Reading a nanobody's interface with a MerR-type domain

Target, HTH merR-type domain-containing protein from Holzapfeliella floricola (possibly one domain of it): MDEIKQRKSQPLLKISIVMELTGLTARQIRYYEDQKLINVYRTKGKQRLYSLNQVDILLIIKQHLSDGFNIEDIRAYFDSQKRQKKAVNDKQARRLLFDEMMNNSPFGSSNQHY
Binder, the starting nanobody: EVQLVESGGGLVQAGDSLRLSCTASGRTSFILFMAWFRQAPGKEREFVSVIRTVLGGADYADSVRGRFSISADSAKNTVYLQMNSLKPEDTAVYYCAVQLIDIDNTYFSEDSIDHWGQGTQVTVSS

In silico complex, binder last:
Amino acid sequence: MDEIKQRKSQPLLKISIVMELTGLTARQIRYYEDQKLINVYRTKGKQRLYSLNQVDILLIIKQHLSDGFNIEDIRAYFDSQKRQKKAVNDKQARRLLFDEMMNNSPFGSSNQHY
Amino acid sequence: EVQLVESGGGLVQAGDSLRLSCTASGRTSFILFMAWFRQAPGKEREFVSVIRTVLGGADYADSVRGRFSISADSAKNTVYLQMNSLKPEDTAVYYCAVQLIDIDNTYFSEDSIDHWGQGTQVTVSS
Repeated sequence: MDEIKQRKSQPLLKISIVMELTGLTARQIRYYEDQKLINVYRTKGKQRLYSLNQVDILLIIKQHLSDGFNIEDIRAYFDSQKRQKKAVNDKQARRLLFDEMMNNSPFGSSNQHY
Repeated sequence: EVQLVESGGGLVQAGDSLRLSCTASGRTSFILFMAWFRQAPGKEREFVSVIRTVLGGADYADSVRGRFSISADSAKNTVYLQMNSLKPEDTAVYYCAVQLIDIDNTYFSEDSIDHWGQGTQVTVSS
């Protein structure tokens, strides 16, 4: 497993560091959170923490908007990606369930009459 | 959808230089990495170089580090691979690859490549 992937997902950065890395204002970053374009971890003290993954996402949003695209295009892309991931997972889950049902059949050899 | 067109392959002699190009079209604003891979006859495809298109930053396989240089021209949606001091063992089909931003994962890996080019042949004779 990729140690780098795990570290990039860890919510370690305060918003002030994210502002420096992205050139975005705190208001812009919170707006993108409200638009569900990033997910933000909150400590028990309600401090927002961000991951390096989320810094990358914010930079893509910034680039996309500076190229003249709108927030809805970005949201539609992420929404489509989430639906594709869910469909793949559901298909894989259904295949595994079907295989278990056929293996646990009390008439197990009936699947061999092709 | 992203389409990739490679160019610049050819036949050269050992010690020569060659510059590959890969131009992306379509929904290019969601590209996070552009990369080069290569496959020699009878071998598995292997990583050559990668560039992060937004923040910059490049990495190389050890076998090409110091000889190859990757760069990008964002205005043309194009990535280049400058290959210097070419050796016969660099002979391969070179593939351009694109990894798109994923809300859950922004690290580079071959398993995360979303689009591949058709490849361009590089042949280095001794």

MerR-type domains are best known from bacterial transcription regulators that bind DNA. Every structure and every outcome below is computed; none is a laboratory measurement. Both chains are numbered sequentially as shown. In each trial the substituted residues are the nanobody's, and the residues they touch are the target's unless stated otherwise.

The site on the target is a nonpolar patch with a charged rim. Helices supply L52, V55, I57, L59, I60, I74, Y77 and F78, along with the acid D56 and the lysines K82 and K85. Loops add R7, K8, S9, L37 and N39. In the starting design, CDR1 places F30 on H64, I74 and Y77. CDR2 pairs R52 with D56 in a salt bridge. CDR3 sets I101 on I60 and F78, points D102 and D104 at K85, and holds K8, N53 and D56 through T106.

Problem 1. T106D/Y107E changes neighbours in CDR3 of the starting design. T106 hydrogen-bonds to K8, N53 and D56 and also packs against I57, while Y107 lies on K5. What do two acids do here?

Solution. The variant is predicted to bind worse, so the starting design remains the best design so far. D106 keeps only N53, E107 moves to S9, and the pose shifts. The nanobody's I101 also loses its backbone hydrogen bonds to Y77 and Q81. The likely reason is this loss of polar contacts, though the trial cannot separate the two substitutions.

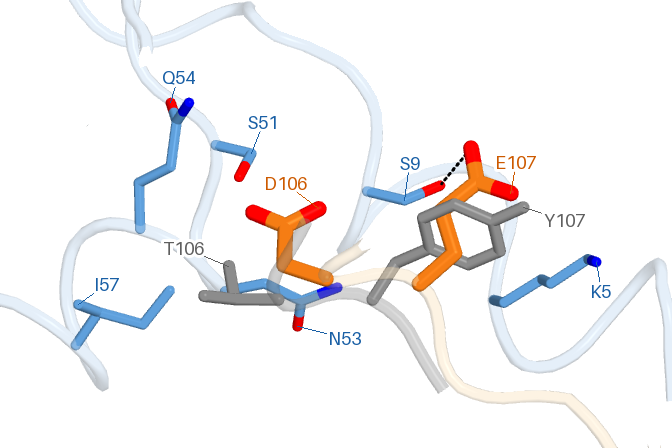
T106D/Y107E in CDR3 near the target's K5, S9, N53 and I57, with the old side chains gray, the new ones orange and the target's residues blue. In every panel, a dashed line is a polar contact in that particular model; only those that persist from model to model count as bonds in the text.

Problem 2. F30W/T53W/I101V touches all three loops. F30 packs on H64, I74 and Y77; T53 has no lasting contact; I101 packs on I60 and F78, with backbone hydrogen bonds to Y77 and Q81. Does the set help?

Solution. It is predicted to improve binding, and all three substitutions are carried forward. W30 keeps its old partners and adds I60 and F78. V101 gives up the backbone bonds but reaches I57 as well as I60 and F78. W53 still meets nothing steadily. A larger aromatic ring covering more of the nonpolar patch probably contributes, but no single substitution can take the credit.

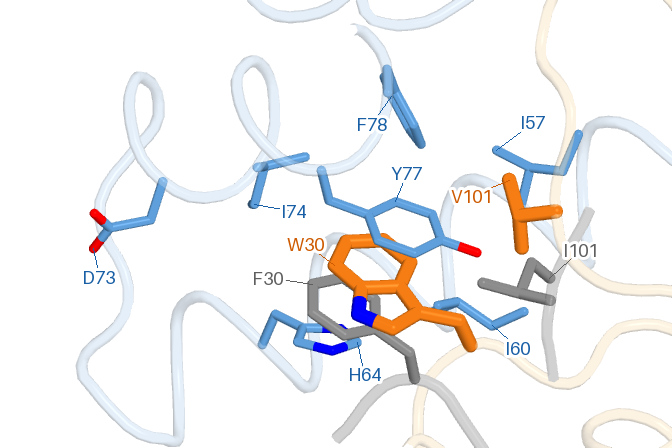
F30W and I101V beside the target's I57, I60, H64, I74, Y77 and F78.

Problem 3. S29Y/I31L/L55I is made on the new best design so far. S29 hydrogen-bonds to H64, I31 only grazes I60, and L55 packs on V55, D56 and L59. How much does the exact shape of these side chains matter?

Solution. By the model, this version is less likely to bind, and none of it is kept. I55 holds on to L59 alone, L31 finds no steady partner, and Y29 leans on F69 while its backbone bonds to H64. In the shifted pose W30 loses I60 and F78. Thinner nonpolar contact is the probable cause.

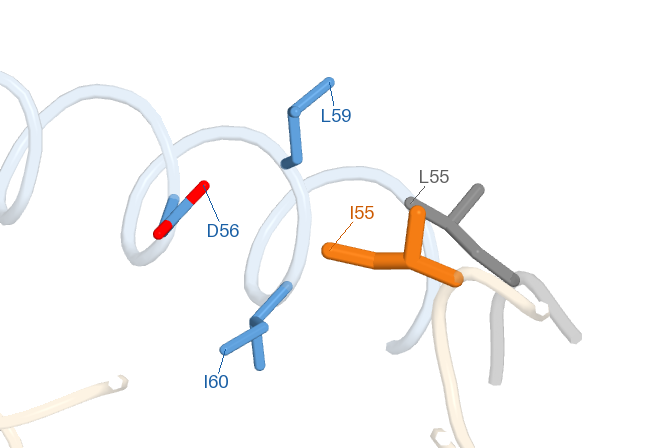
L55I in CDR2 beside the target's D56, L59 and I60.

Problem 4. W30L/L100K replaces the tryptophan on I60, H64, I74, Y77 and F78, and a CDR3 leucine that lightly brushes Y77 and Q81. Can leucine do the work of tryptophan?

Solution. The pair is predicted to impair binding severely, and the best design so far stands. L30 keeps H64 and Y77 but loses I60, I74 and F78, while K100 rests on Y77. The smaller, non-aromatic side chain at 30 likely leaves nonpolar surface uncovered; how much K100 adds is unresolved.

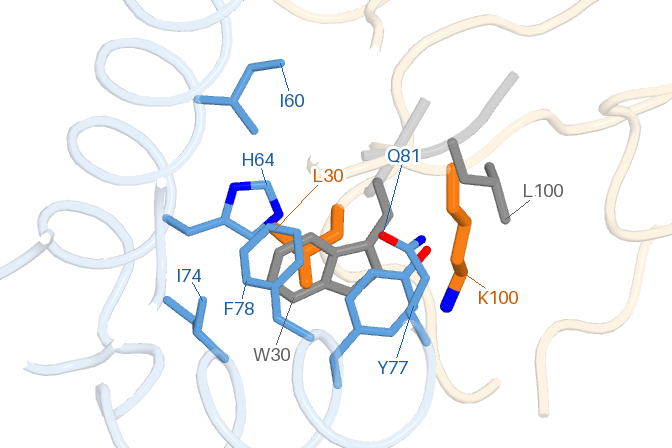
W30L/L100K near the target's I60, H64, I74, Y77, F78 and Q81.

Problem 5. I31L/L32E/V101H alters two CDR1 residues and one in CDR3. I31 grazes I60, L32 packs on D56, and V101 packs on I57, I60 and F78. What follows from adding an acid and a polar ring?

Solution. Binding is predicted to be far worse, and the substitutions are dropped. The model finds no trustworthy placement for the variant, so there are no new contacts to read. One possible reason is repulsion between E32 and the target's D56, both negatively charged.

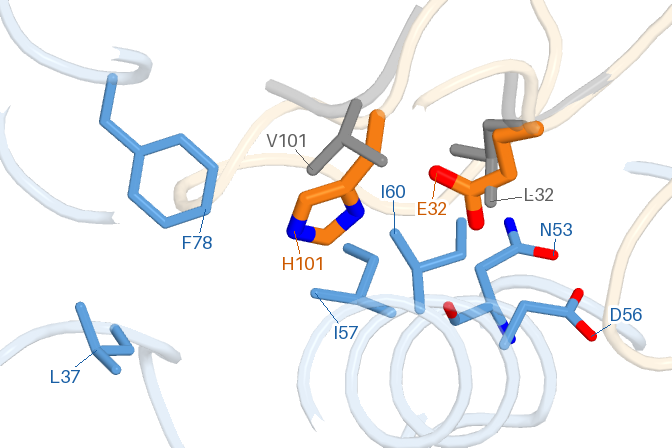
L32E and V101H, laid onto the earlier design's pose, near the target's D56, I57, I60 and F78.

Problem 6. S29L/L100F/S109K joins a CDR1 change to two in CDR3. S29 hydrogen-bonds to H64, L100 skims Y77 and Q81, and S109 has no steady contact. Is more bulk useful at these positions?

Solution. The variant is predicted to bind worse, and the best design so far is unchanged. L29 packs on H64 and F69 but no longer hydrogen-bonds. F100 does no more than L100 did, and K109 touches nothing lasting. Losing the polar link to H64 is the likeliest visible cause.

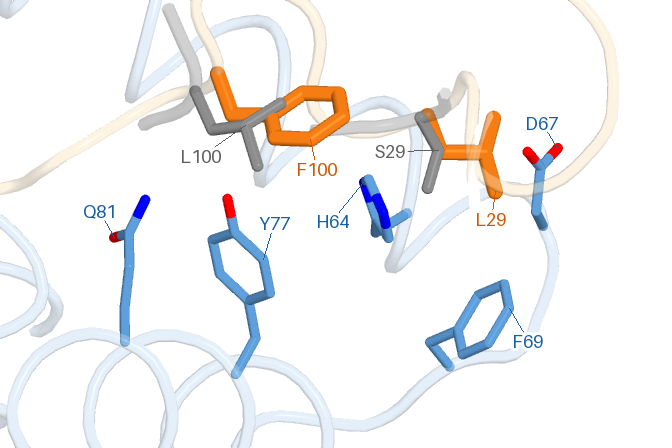
S29L and L100F near the target's H64, F69, Y77 and Q81.

Problem 7. V54F/D104Y puts an aromatic ring in CDR2 and another in CDR3. V54 packs on L59 and I60; D104 hydrogen-bonds to N39 and forms a salt bridge with K82. Do rings serve better?

Solution. The model expects diminished binding, and neither substitution is kept. F54 retains L59 and I60 and adds Q63, yet Y104 merely lies against K82. The missing negative charge opposite that lysine probably costs more than the ring returns.

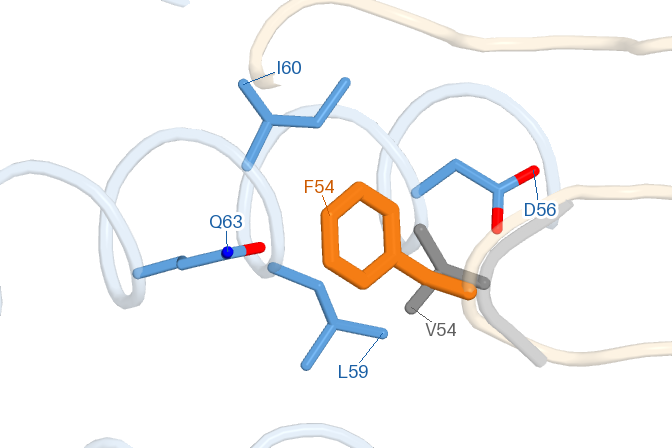
V54F in CDR2 near the target's D56, L59, I60 and Q63.

Problem 8. F33Y/F108L makes two modest changes. F33 in CDR1 hardly meets N53, and F108 in CDR3 packs on M1. Which way does the balance tip?

Solution. Neither way: predicted binding is essentially unchanged, and the best design so far stays as it is. Y33 gains a hydrogen bond to N53, while L108 loses M1. The gain and the loss may simply offset each other.

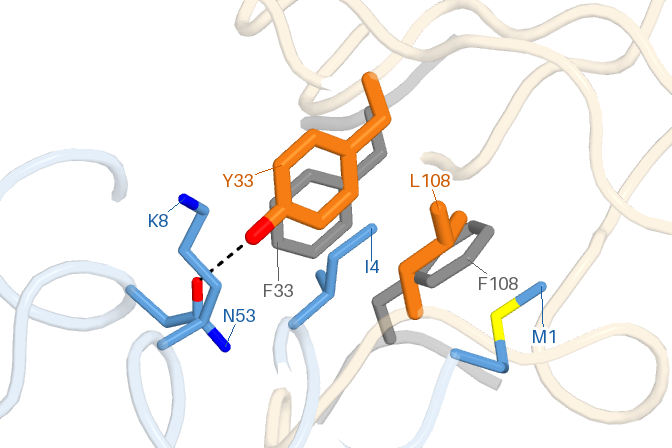
F33Y and F108L near the target's M1, I4, K8 and N53.

Problem 9. W30F/D104S returns position 30 to phenylalanine and shortens D104. W30 covers I60, H64, I74, Y77 and F78; D104 bonds to N39 and pairs with K82. Can both be trimmed?

Solution. The trimmed design is less likely to bind, by the model, and is set aside. F30 keeps most of its partners but loses I74, and S104 only grazes N39. Serine has no charge to offer K82, which is a likely part of the decline.

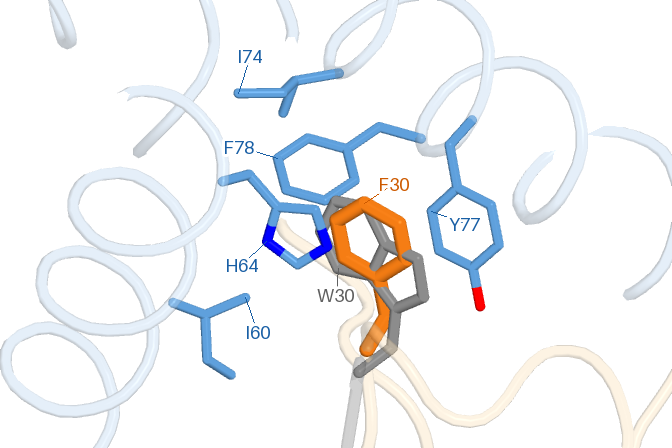
W30F in CDR1 near the target's I60, H64, I74, Y77 and F78.

Problem 10. R27Y/R52Q/V101M spans all three loops. R27 grazes Y77. R52 lies near the like-charged K8 but pairs with D56, hydrogen-bonds to N53 and packs on L52. V101 sits on I57, I60 and F78. Is the arginine's charge dispensable?

Solution. The combination is predicted to diminish binding greatly, and nothing is carried forward. No dependable pose emerges, so the contacts cannot explain the result. Glutamine's lack of a positive charge to meet D56 is one plausible reason.

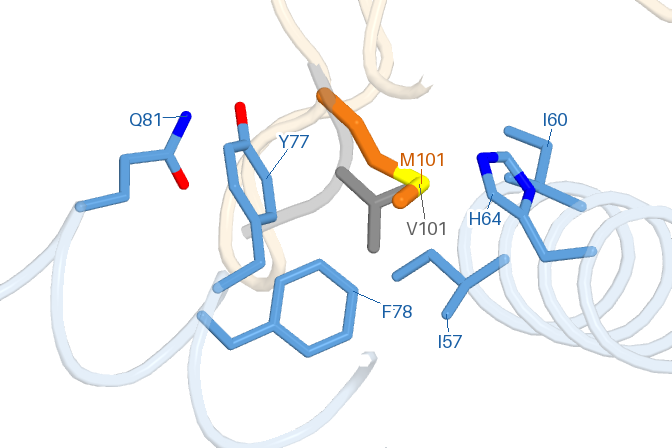
V101M in CDR3 near the target's I57, I60, Y77, F78 and Q81.

Problem 11. T106D/Y107G revisits the CDR3 pair from the first trial, now on the improved design and with glycine at 107. T106 bonds to N53 through its backbone and packs on I57; Y107 lies on S9. Does the aspartate fare differently here?

Solution. This time binding is predicted to improve, and D106 and G107 both join the best design so far. D106 forms a backbone-to-backbone hydrogen bond with S9, and G107 brushes the loop around it. The nanobody's D59 gains a salt bridge with R7, though D104 loses the one with K82. The new pairing of opposite charges may help; whether the different outcome for D106 comes from its neighbour or from the altered background is not settled.

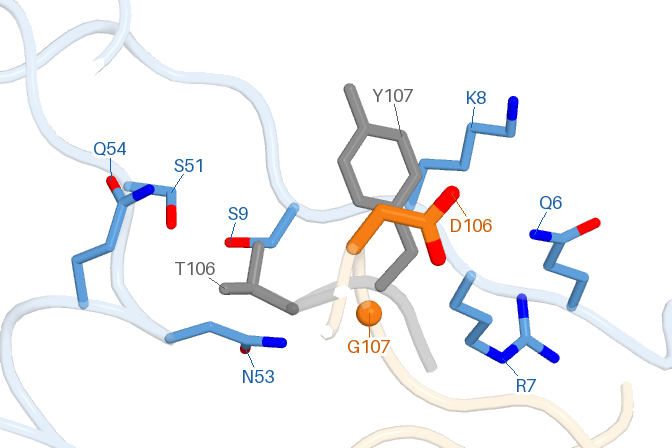
T106D/Y107G near the target's R7, K8, S9 and N53.

Problem 12. R52N/S109T/D114N removes two charges. R52 pairs with D56, bonds to N53 and packs on L52; S109 packs on Q6; D114 skims Q81. What remains without them?

Solution. The variant is predicted to bind worse, and the best design so far holds. N52 keeps a hydrogen bond to D56 but loses N53 and L52. T109 moves to K5, and N114 still only skims Q81. Swapping a salt bridge for an uncharged contact at D56 is a likely reason.

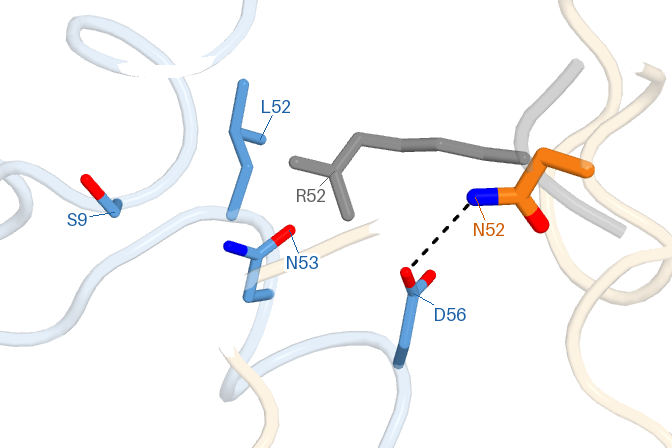
R52N in CDR2 near the target's L52, N53 and D56.

Problem 13. S29Y/I103F enlarges one residue in CDR1 and one in CDR3. S29 hydrogen-bonds to H64; I103 packs on L37, I38, N39 and F78, with a backbone bond to N39. Is there room to grow?

Solution. Binding is predicted to be much worse, and both substitutions are rejected. Y29 packs on H64 without the hydrogen bond. F103 keeps its packing partners and adds K36 and K82, but loses the backbone bond to N39. The lost hydrogen bonds may matter, yet the contacts do not account for so large a drop.

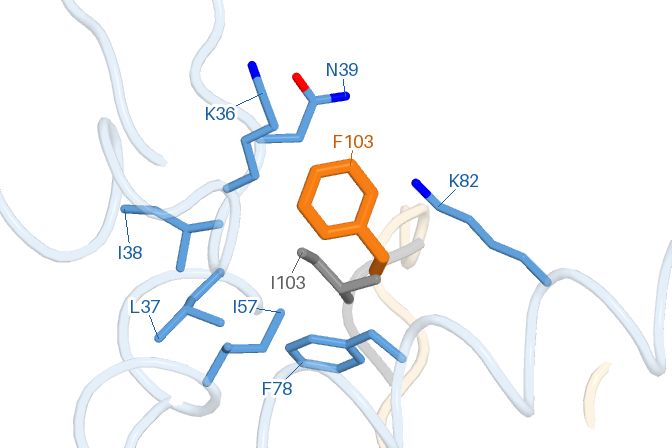
I103F in CDR3 near the target's K36, L37, I38, N39, F78 and K82.

Problem 14. W30F/W53T/V101P undoes two earlier substitutions and introduces a proline. W30 packs on I60, H64, I74 and Y77; W53 has no steady contact; V101 packs on I57, I60, Y77 and F78 and bonds to Y77 through its backbone. What does the set cost?

Solution. A great deal: binding is predicted to be strongly impaired, and the best design so far is kept. F30 gains F78 but loses I74, T53 remains idle, and P101 retains only I60 and F78. Proline's restricted backbone bonding probably contributes, alongside the other changes.

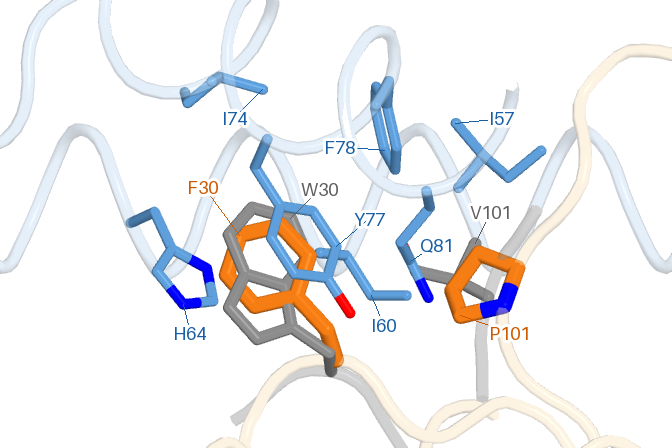
W30F and V101P near the target's I57, I60, H64, I74, Y77 and F78.

Problem 15. L55N/L100Y/V101P pairs the same proline with a polar residue in CDR2. L55 packs on V55, D56 and L59, L100 grazes Y77, and V101 holds its nonpolar contacts and the bond to Y77. Can the interface absorb this?

Solution. By the model it is far less likely to bind, and the variant is discarded. With no reliable pose, no new contacts can be described. Polar N55 is a poor match for V55 and L59, which may be one cause among several.

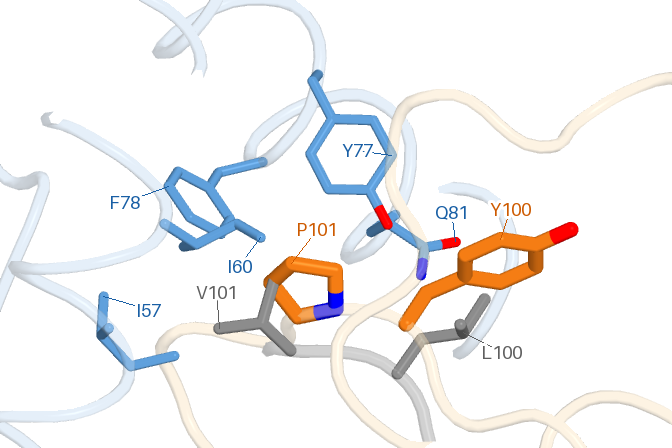
L100Y and V101P near the target's I57, I60, Y77, F78 and Q81.

Problem 16. W30I/R52P/D106S alters one residue in each loop. W30 covers I60, H64, I74 and Y77; R52 pairs with D56 and also meets L52 and N53; D106 shares a backbone bond with S9. What if all three change together?

Solution. The prediction is a large loss of binding, and the best design so far is untouched. Again the model reaches no firm pose. Proline cannot supply the charge that R52 offers D56, a probable factor, but the shares of the three remain unknown.

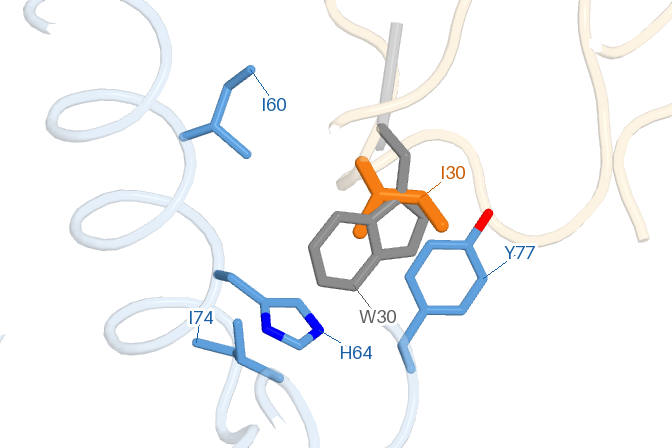
W30I in CDR1 near the target's I60, H64, I74 and Y77.

Problem 17. G57L/G107E replaces two glycines. G57 in CDR2 has no steady contact, and G107 in CDR3 brushes R7, K8, S9 and N53. Are side chains welcome there?

Solution. The pair is predicted to boost binding, and both substitutions are carried forward. L57 packs on L52 and E107 on K8, while D104 regains its salt bridge with K82. V101 gives up Y77. An acid beside a lysine is favourable chemistry and may explain part of the gain, but L57 arrives with it.

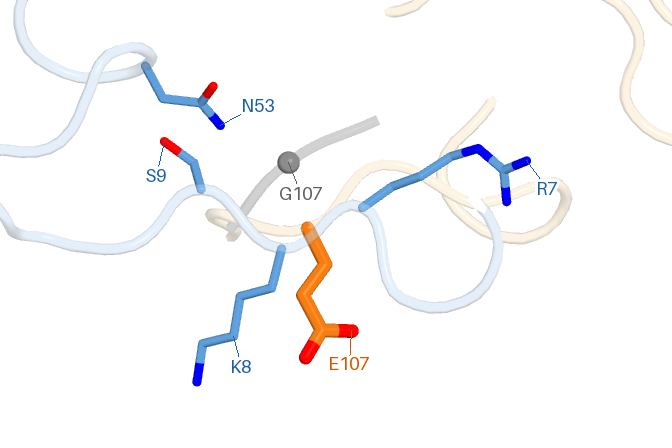
G107E in CDR3 near the target's R7, K8, S9 and N53.

Problem 18. L55Y/D106T puts a ring in CDR2 and restores threonine at 106. L55 packs on V55, D56 and L59; D106 shares a backbone bond with S9. Does either position tolerate the exchange?

Solution. Together they are predicted to impair binding, so neither is adopted. Y55 barely meets D56, and T106 returns to N53 and I57. Elsewhere R27 loses Y77 and L32 loses D56. The lost nonpolar contact at 55 is a likely reason, though the effect of T106 is not isolated.

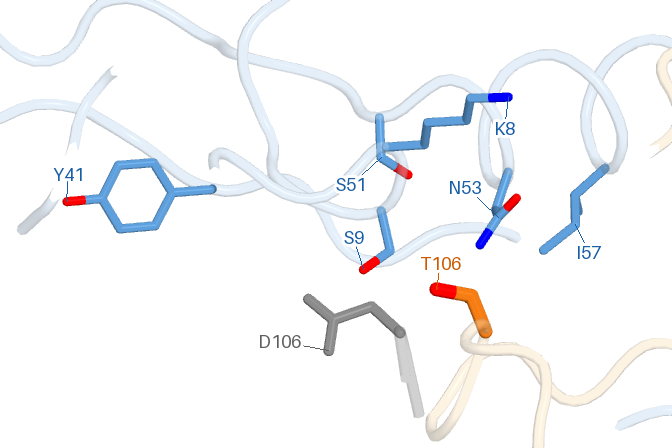
D106T in CDR3 near the target's S9, N53 and I57.

The overall best is the design from trial 17, which carries F30W/T53W/G57L/I101V/T106D/Y107E and is predicted to bind far better than the starting design.

Final design: EVQLVESGGGLVQAGDSLRLSCTASGRTSWILFMAWFRQAPGKEREFVSVIRWVLGLADYADSVRGRFSISADSAKNTVYLQMNSLKPEDTAVYYCAVQLVDIDNDEFSEDSIDHWGQGTQVTVSS

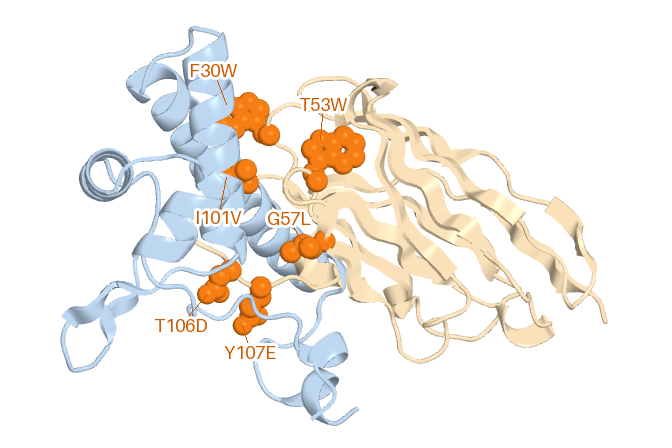
The whole final complex, with the target pale blue, the nanobody pale orange and the side chains that differ from the start shown as orange spheres.

What does this target want from a binder? The predictions favor a broad aromatic residue at 30, where tryptophan covers I60, H64, I74, Y77 and F78; every smaller replacement comes with a predicted loss, always in company with other changes. At 101 they favor compact, nonpolar valine against I57, I60 and F78; histidine, methionine and proline all appear in variants predicted to be far worse. Leucine at 55 suits V55 and L59 better than isoleucine, asparagine or tyrosine, and leucine at 57 is a promising partner for L52.

Charge matters around that patch. Arginine at 52 answers D56, and each uncharged substitute accompanies a decline. Aspartate at 104 suits K82, and D102 and D114 face K85 in the final model. Acids at 106 and 107 look favorable near S9 and K8 in the final background, but the same pair does poorly in the starting one, so their value depends on context. A small polar serine at 29 keeps its bond to H64.

The substitutions to avoid are those that shrink W30, remove the charge of R52 or D104, place proline at 101, or enlarge S29 or I103. Most were tested in combination, so these remain leanings rather than rules. The benefit of W53, which touches nothing steadily, is unexplained.